# Fitting a minibinder to a phage head-tail connector protein

A proline sits in one of the target's helices, a small nonpolar ring among acidic side chains. The target is a phage gp6-like head-tail connector protein from Hyphomicrobiales, possibly just one domain of it, and the binder is a 69-residue helical minibinder. Every structure and binding outcome here is computed, not measured.

Target: MKSREQLVTRALQKLKVLAAGQSPSAEDYQVVNDDVEPVLSDLSTRNVYPFGDPDQIEDNAFVQLAICLAIASANDFGSPQIDSGLSNEQLRLSTESRLRELTAQTLSGQPLQVDYF

Starting binder: SEREMILLKLKGVEKAIAMLEQKLQRYLNEREEQGGGDEQLERMIESTEEKIERYEENKEEKEIELEQA

The proline is the target's P38, and its acidic neighbours include E27, D34, D35, E37 and D76. Each variant edits the running best, initially the starting binder, and is compared with it.

## A16E

Problem: What does A16E do by putting an acid in the binder's first helix?

Solution: The variant ranks far worse. A16 rests against the target's P38, and with glutamate no reliable pose emerges. The longer side chain probably crowds the ring while bringing negative charge near the target's E37.

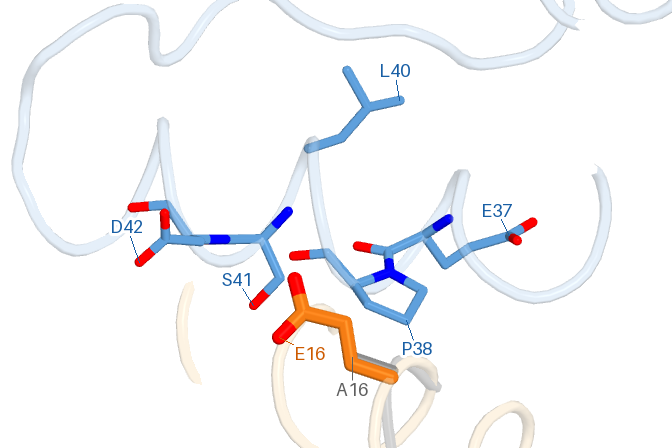
A16E laid onto the earlier pose near target E37, P38 and S41, with the old side chain gray, the new one orange and target residues blue. In every panel, a dashed line is a polar contact in that particular model; the text follows the consensus of the predictions, so the two can differ.

## A16G

Problem: How does A16G fare with no side chain there?

Solution: It ranks far worse. The methyl group that met the target's P38 is gone, and the binder's placement becomes uncertain. Glycine may also loosen the helix.

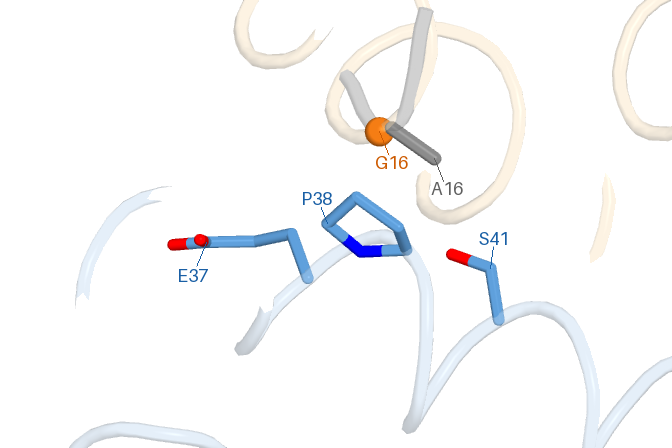
A16G beside target E37, P38 and S41.

## Y27E

Problem: What follows when Y27E trades a first-helix aromatic for an acid?

Solution: This variant ranks worse. Tyrosine hydrogen-bonds to the target's D76, whereas the glutamate version has no dependable pose. A carboxylate would likely repel that aspartate.

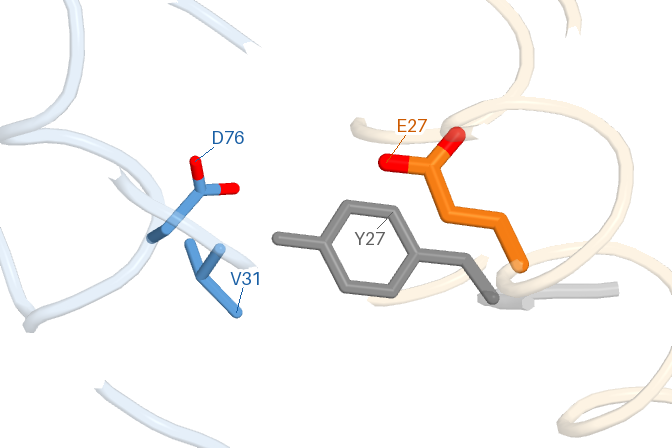
Y27E with target V31 and D76.

## A16L

Problem: How does a larger nonpolar residue do in A16L?

Solution: Leucine ranks far worse. Alanine's fit against the target's P38 gives way to an unsettled complex. Together, the edits at 16 suggest room for a methyl group and little more.

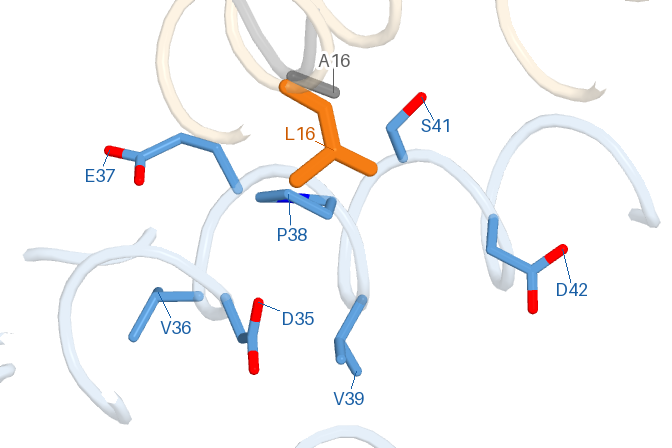
A16L laid onto the earlier pose near target E37, P38, S41 and D42.

## K9L/K15H/K51E

Problem: What happens when K9L/K15H/K51E replaces lysines on both binder helices?

Solution: The combination ranks far worse, with no trustworthy pose. In the running best, K9 lies against the target's T45 and hydrogen-bonds to its N47, K15 leans on its E37, and K51 hydrogen-bonds to its A72 backbone. Shedding positive charge plausibly hurts on an acidic surface, but no single edit can be blamed.

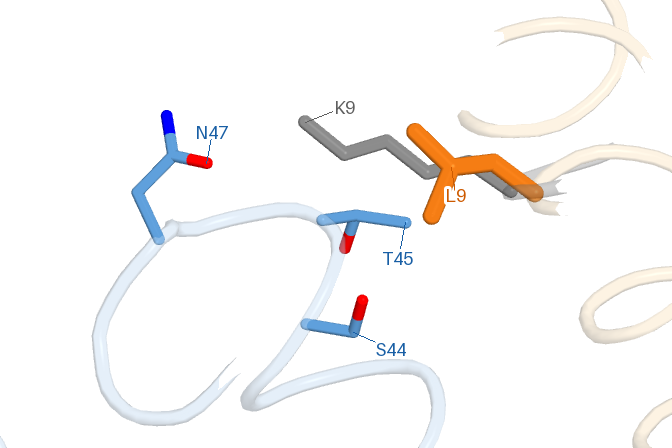
K9L with target S44, T45 and N47.

## M44R

Problem: What comes of M44R, which adds a positive charge to the second helix?

Solution: It ranks far better and becomes the running best. Methionine only grazes the target's N75 and D76. Arginine forms a salt bridge with the target's E27, lies against D76 and hydrogen-bonds to its backbone, so its reach and charge appear to suit this acidic patch.

Elsewhere, the binder's K23 gains a hydrogen bond to the target's V31 backbone and K51 pairs with D35, while the binder's Q40 lets go of the N75 backbone.

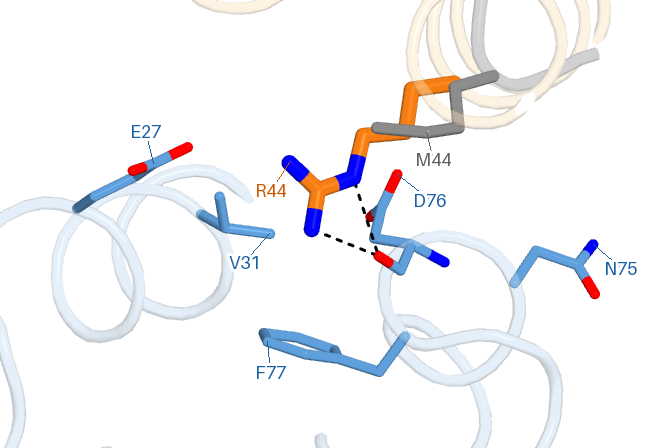
M44R with target E27, V31, N75 and D76.

## A16G/L20A/E30N

Problem: Where does A16G/L20A/E30N land, with two smaller side chains and one acid fewer in the first helix?

Solution: It ranks worse. The binder's G16 and A20 merely brush the target's P38, and its Y55 loses a hydrogen bond to that proline's backbone. The binder's N30 removes a like charge near the target's E27 but finds no steady partner. Thinner packing probably outweighs that relief and new hydrogen bonds to the target's S41 and D42, though the edits are not separated.

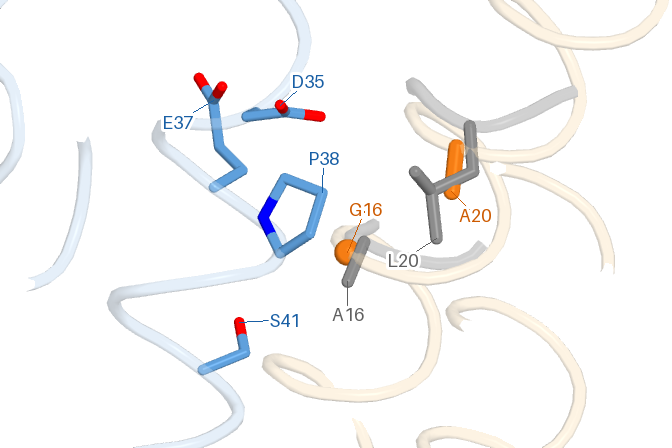
A16G/L20A with target D35, E37, P38 and S41.

## Y27L

Problem: What is the effect of Y27L, a nonpolar replacement for tyrosine?

Solution: The result ranks far worse. Leucine cannot make tyrosine's hydrogen bond to the target's D76, and the binder's R44 also loses its bond to the D76 backbone. At this stage, tyrosine seems to help organize that corner.

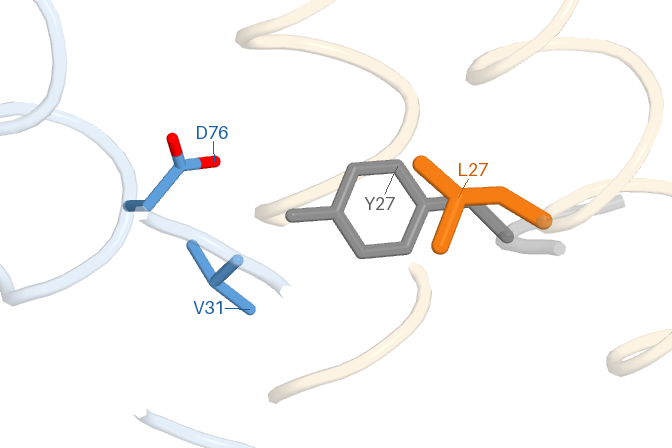
Y27L with target V31 and D76.

## K23F

Problem: How does the first helix take to an aromatic ring in K23F?

Solution: Phenylalanine ranks far worse. Lysine forms salt bridges with the target's D35 and D76, lies along V31 and D34, and hydrogen-bonds to the V31 backbone. The ring offers neither charge nor a hydrogen-bond donor, which likely explains why no clear pose remains.

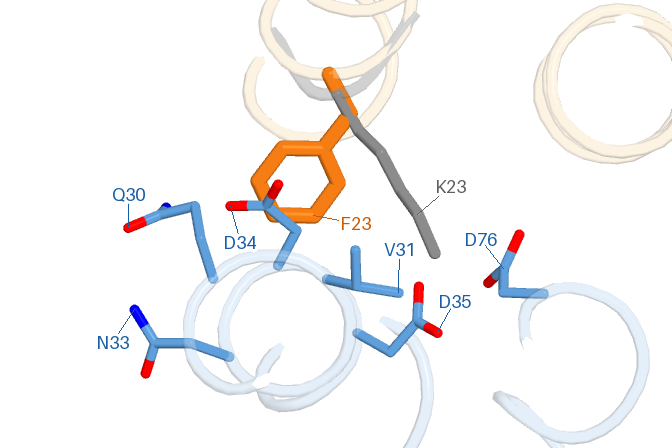
K23F laid onto the earlier pose near target V31, D34, D35 and D76.

## L20G

Problem: What does L20G do by removing a first-helix leucine side chain?

Solution: This edit ranks far worse. Leucine covers the target's P38, while glycine touches nothing consistently. The binder gains contacts with the target's S41 and S44, but its K23 loses the salt bridge to D76, and its K15 and R26 lose packing. Leucine apparently helps seat the whole helix.

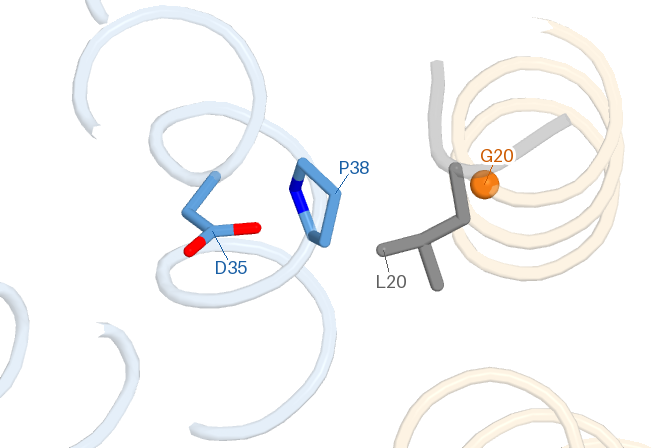
L20G with target D35 and P38.

## L20W/R44M/S47H

Problem: How does L20W/R44M/S47H compare, adding two rings and restoring methionine?

Solution: It ranks far worse and yields no convincing pose. The edits replace leucine on the target's P38, arginine at its E27 and D76, and a serine skimming its N75. Undoing M44R is a likely cost, but the rings may crowd the interface too.

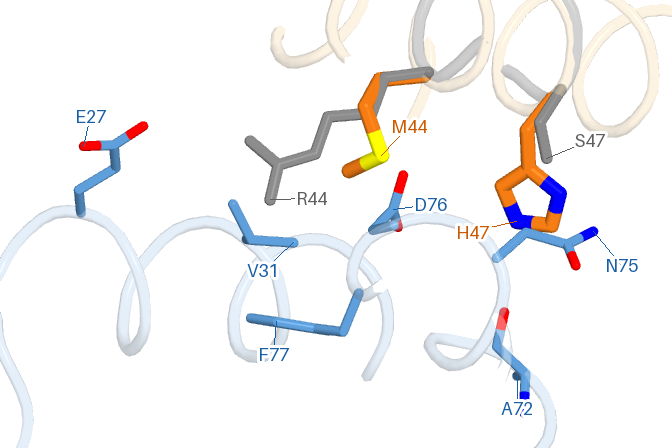
R44M/S47H laid onto the earlier pose near target E27, N75 and D76.

## V13A

Problem: What difference does V13A make by trimming a first-helix valine?

Solution: Alanine ranks worse. Valine lightly touches the target's S41 and T45, and alanine reaches only S41. Despite new contacts elsewhere, the binder's K15, M19 and R26 lose packing on the target's E37, P38 and Q30, respectively. Some bulk at 13 may keep the helix aligned.

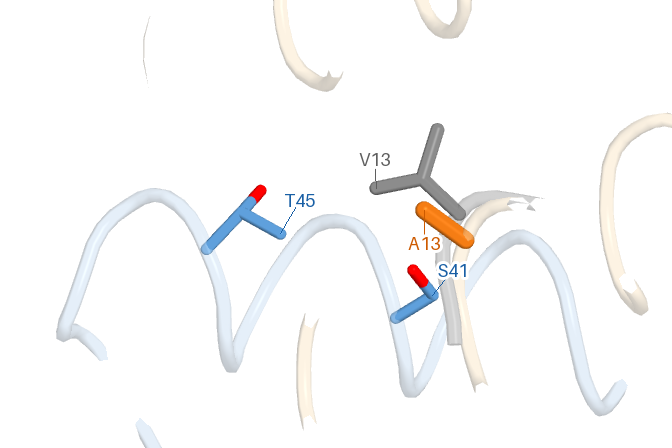
V13A with target S41 and T45.

## R26H

Problem: What happens when R26H puts histidine in place of a first-helix arginine?

Solution: The variant ranks far worse. Arginine lies along the target's Q30 and forms a salt bridge with D34. Histidine, shorter and mostly neutral, probably cannot sustain that pairing, and the pose becomes unreliable.

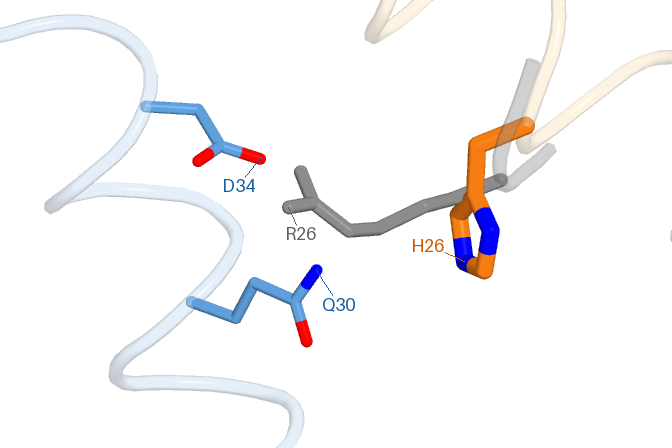
R26H with target Q30 and D34.

## S47N

Problem: How does S47N fare, exchanging a second-helix hydroxyl for an amide?

Solution: Asparagine ranks far better, giving a new running best. Serine hardly reaches the target's N75, whereas asparagine hydrogen-bonds to its D76. The extra length seems to bring a donor within range of the aspartate.

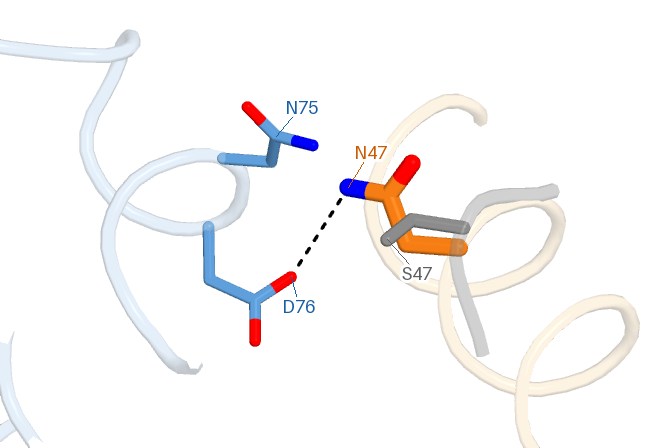
S47N with target N75 and D76.

## Y27A/E30K/E53A

Problem: What is the net effect of Y27A/E30K in the first helix and E53A in the second?

Solution: The set ranks better, and all three edits carry forward. The binder's K30 turns a repulsion with the target's E27 into a salt bridge, while R44 leaves E27 and settles against the target's V31. Neither A27 nor A53 has a steady target contact.

The binder's Y27 only grazes the target's V31 and D76 once S47N is in place, which may be why it can go now. The charge reversal is a plausible source of the gain, but no variant isolates it.

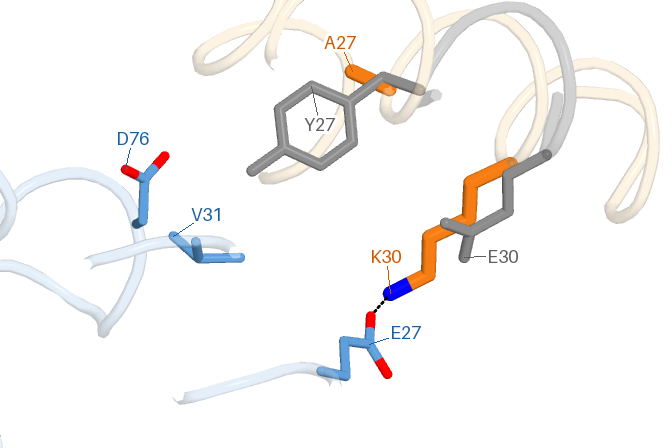
Y27A/E30K with target E27, V31 and D76.

## K15N/A16W/R44V

Problem: Where does K15N/A16W/R44V rank, with two fewer positive charges and an added tryptophan?

Solution: It ranks far worse, without a credible pose. The edits disturb K15 on the target's E37, A16 on its P38, and R44, which now pairs with its D76. Crowding at 16 and lost charge could both contribute.

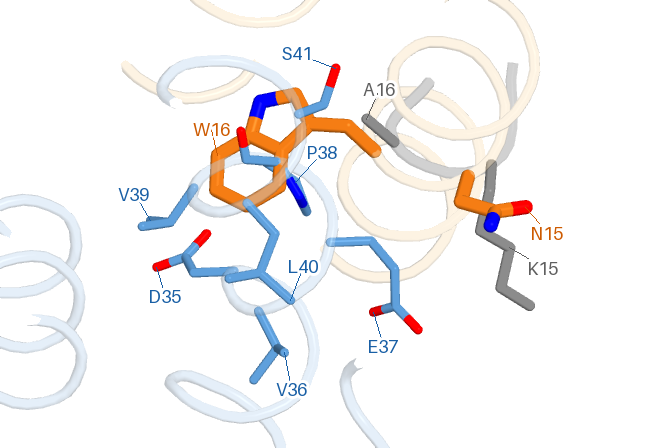
K15N/A16W laid onto the earlier pose near target E37, P38 and S41.

## R44K

Problem: How does R44K do, swapping one positive side chain for another?

Solution: Lysine ranks far worse. Arginine lies against the target's V31 and D76 and forms a salt bridge with the latter, which lysine scarcely reaches. The binder's K30 also loses the target's E27, and K51 loses the A72 backbone. Charge alone seems insufficient without arginine's length and broad, flat tip.

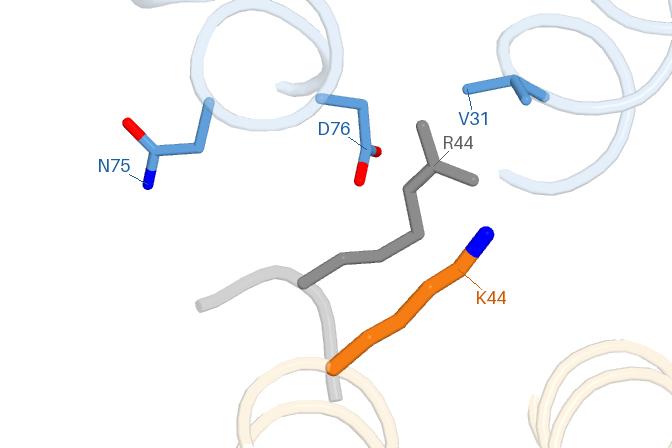
R44K with target V31, N75 and D76.

## V13L

Problem: What changes when V13L enlarges the first-helix valine?

Solution: The variant ranks about the same, so valine stays. Both side chains just skim the target's S41 and T45, though the binder's K62 slips off T45. Given the alanine result, moderate bulk appears sufficient.

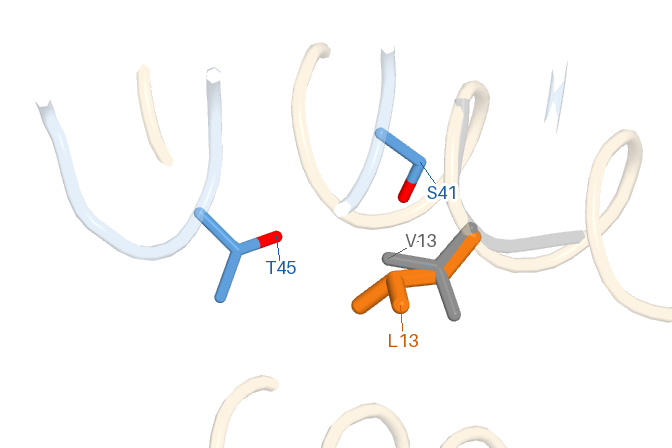
V13L with target S41 and T45.

## Y55F

Problem: What does Y55F do by removing a second-helix hydroxyl?

Solution: Phenylalanine ranks roughly level, and tyrosine is kept. The hydrogen bond to the target's P38 backbone disappears, but the ring still presses on the proline. That packing probably matters more than the hydroxyl.

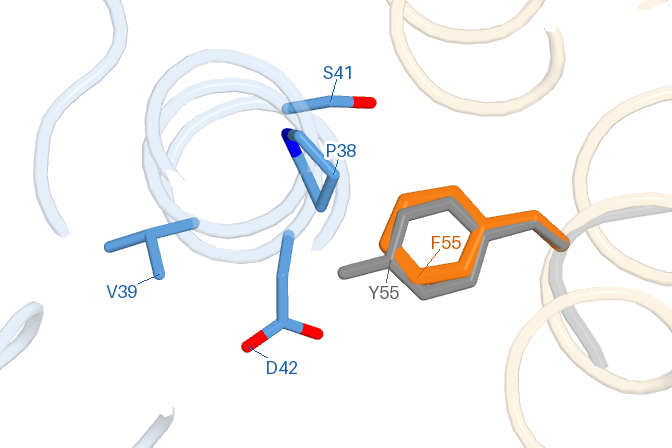
Y55F with target P38, V39, S41 and D42.

## The overall best

The best design carries Y27A/E30K/M44R/S47N/E53A. It ranks far better than the start, and its interface is confidently predicted.

Final binder: SEREMILLKLKGVEKAIAMLEQKLQRALNKREEQGGGDEQLERRIENTEEKIARYEENKEEKEIELEQA

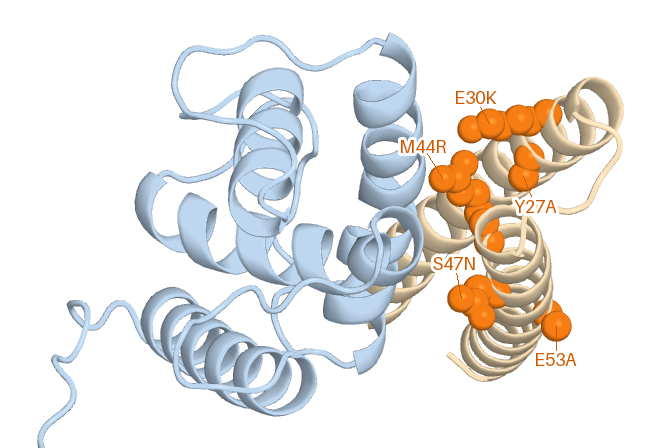
The final complex, with the target pale blue, the binder pale orange and side chains that differ from the start as orange spheres.

## What this target wants

The predictions favor a close nonpolar fit around the target's P38. On the binder, that means alanine at 16, leucine at 20 and an aromatic ring at 55, with M19 alongside, though untested. Valine or leucine serves at 13.

Around that fit, they favor long, positive binder side chains: K23 for the target's D35 and D76, R26 for its D34, and R44 for its V31 and D76. K30 facing the target's E27 looks useful, although it is tested only with other edits. Asparagine is favored at binder position 47, even though its hydrogen bond to D76 is not among the final model's steady contacts.

The predictions disfavor glycine at binder positions 16 or 20, bulk at 16, alanine at 13, and removing positive charge that faces the target's acids. Even lysine is a poor substitute at 44. Replacing the binder's Y27 fares badly while it hydrogen-bonds to D76, so each edit is best judged against the contacts of the current design.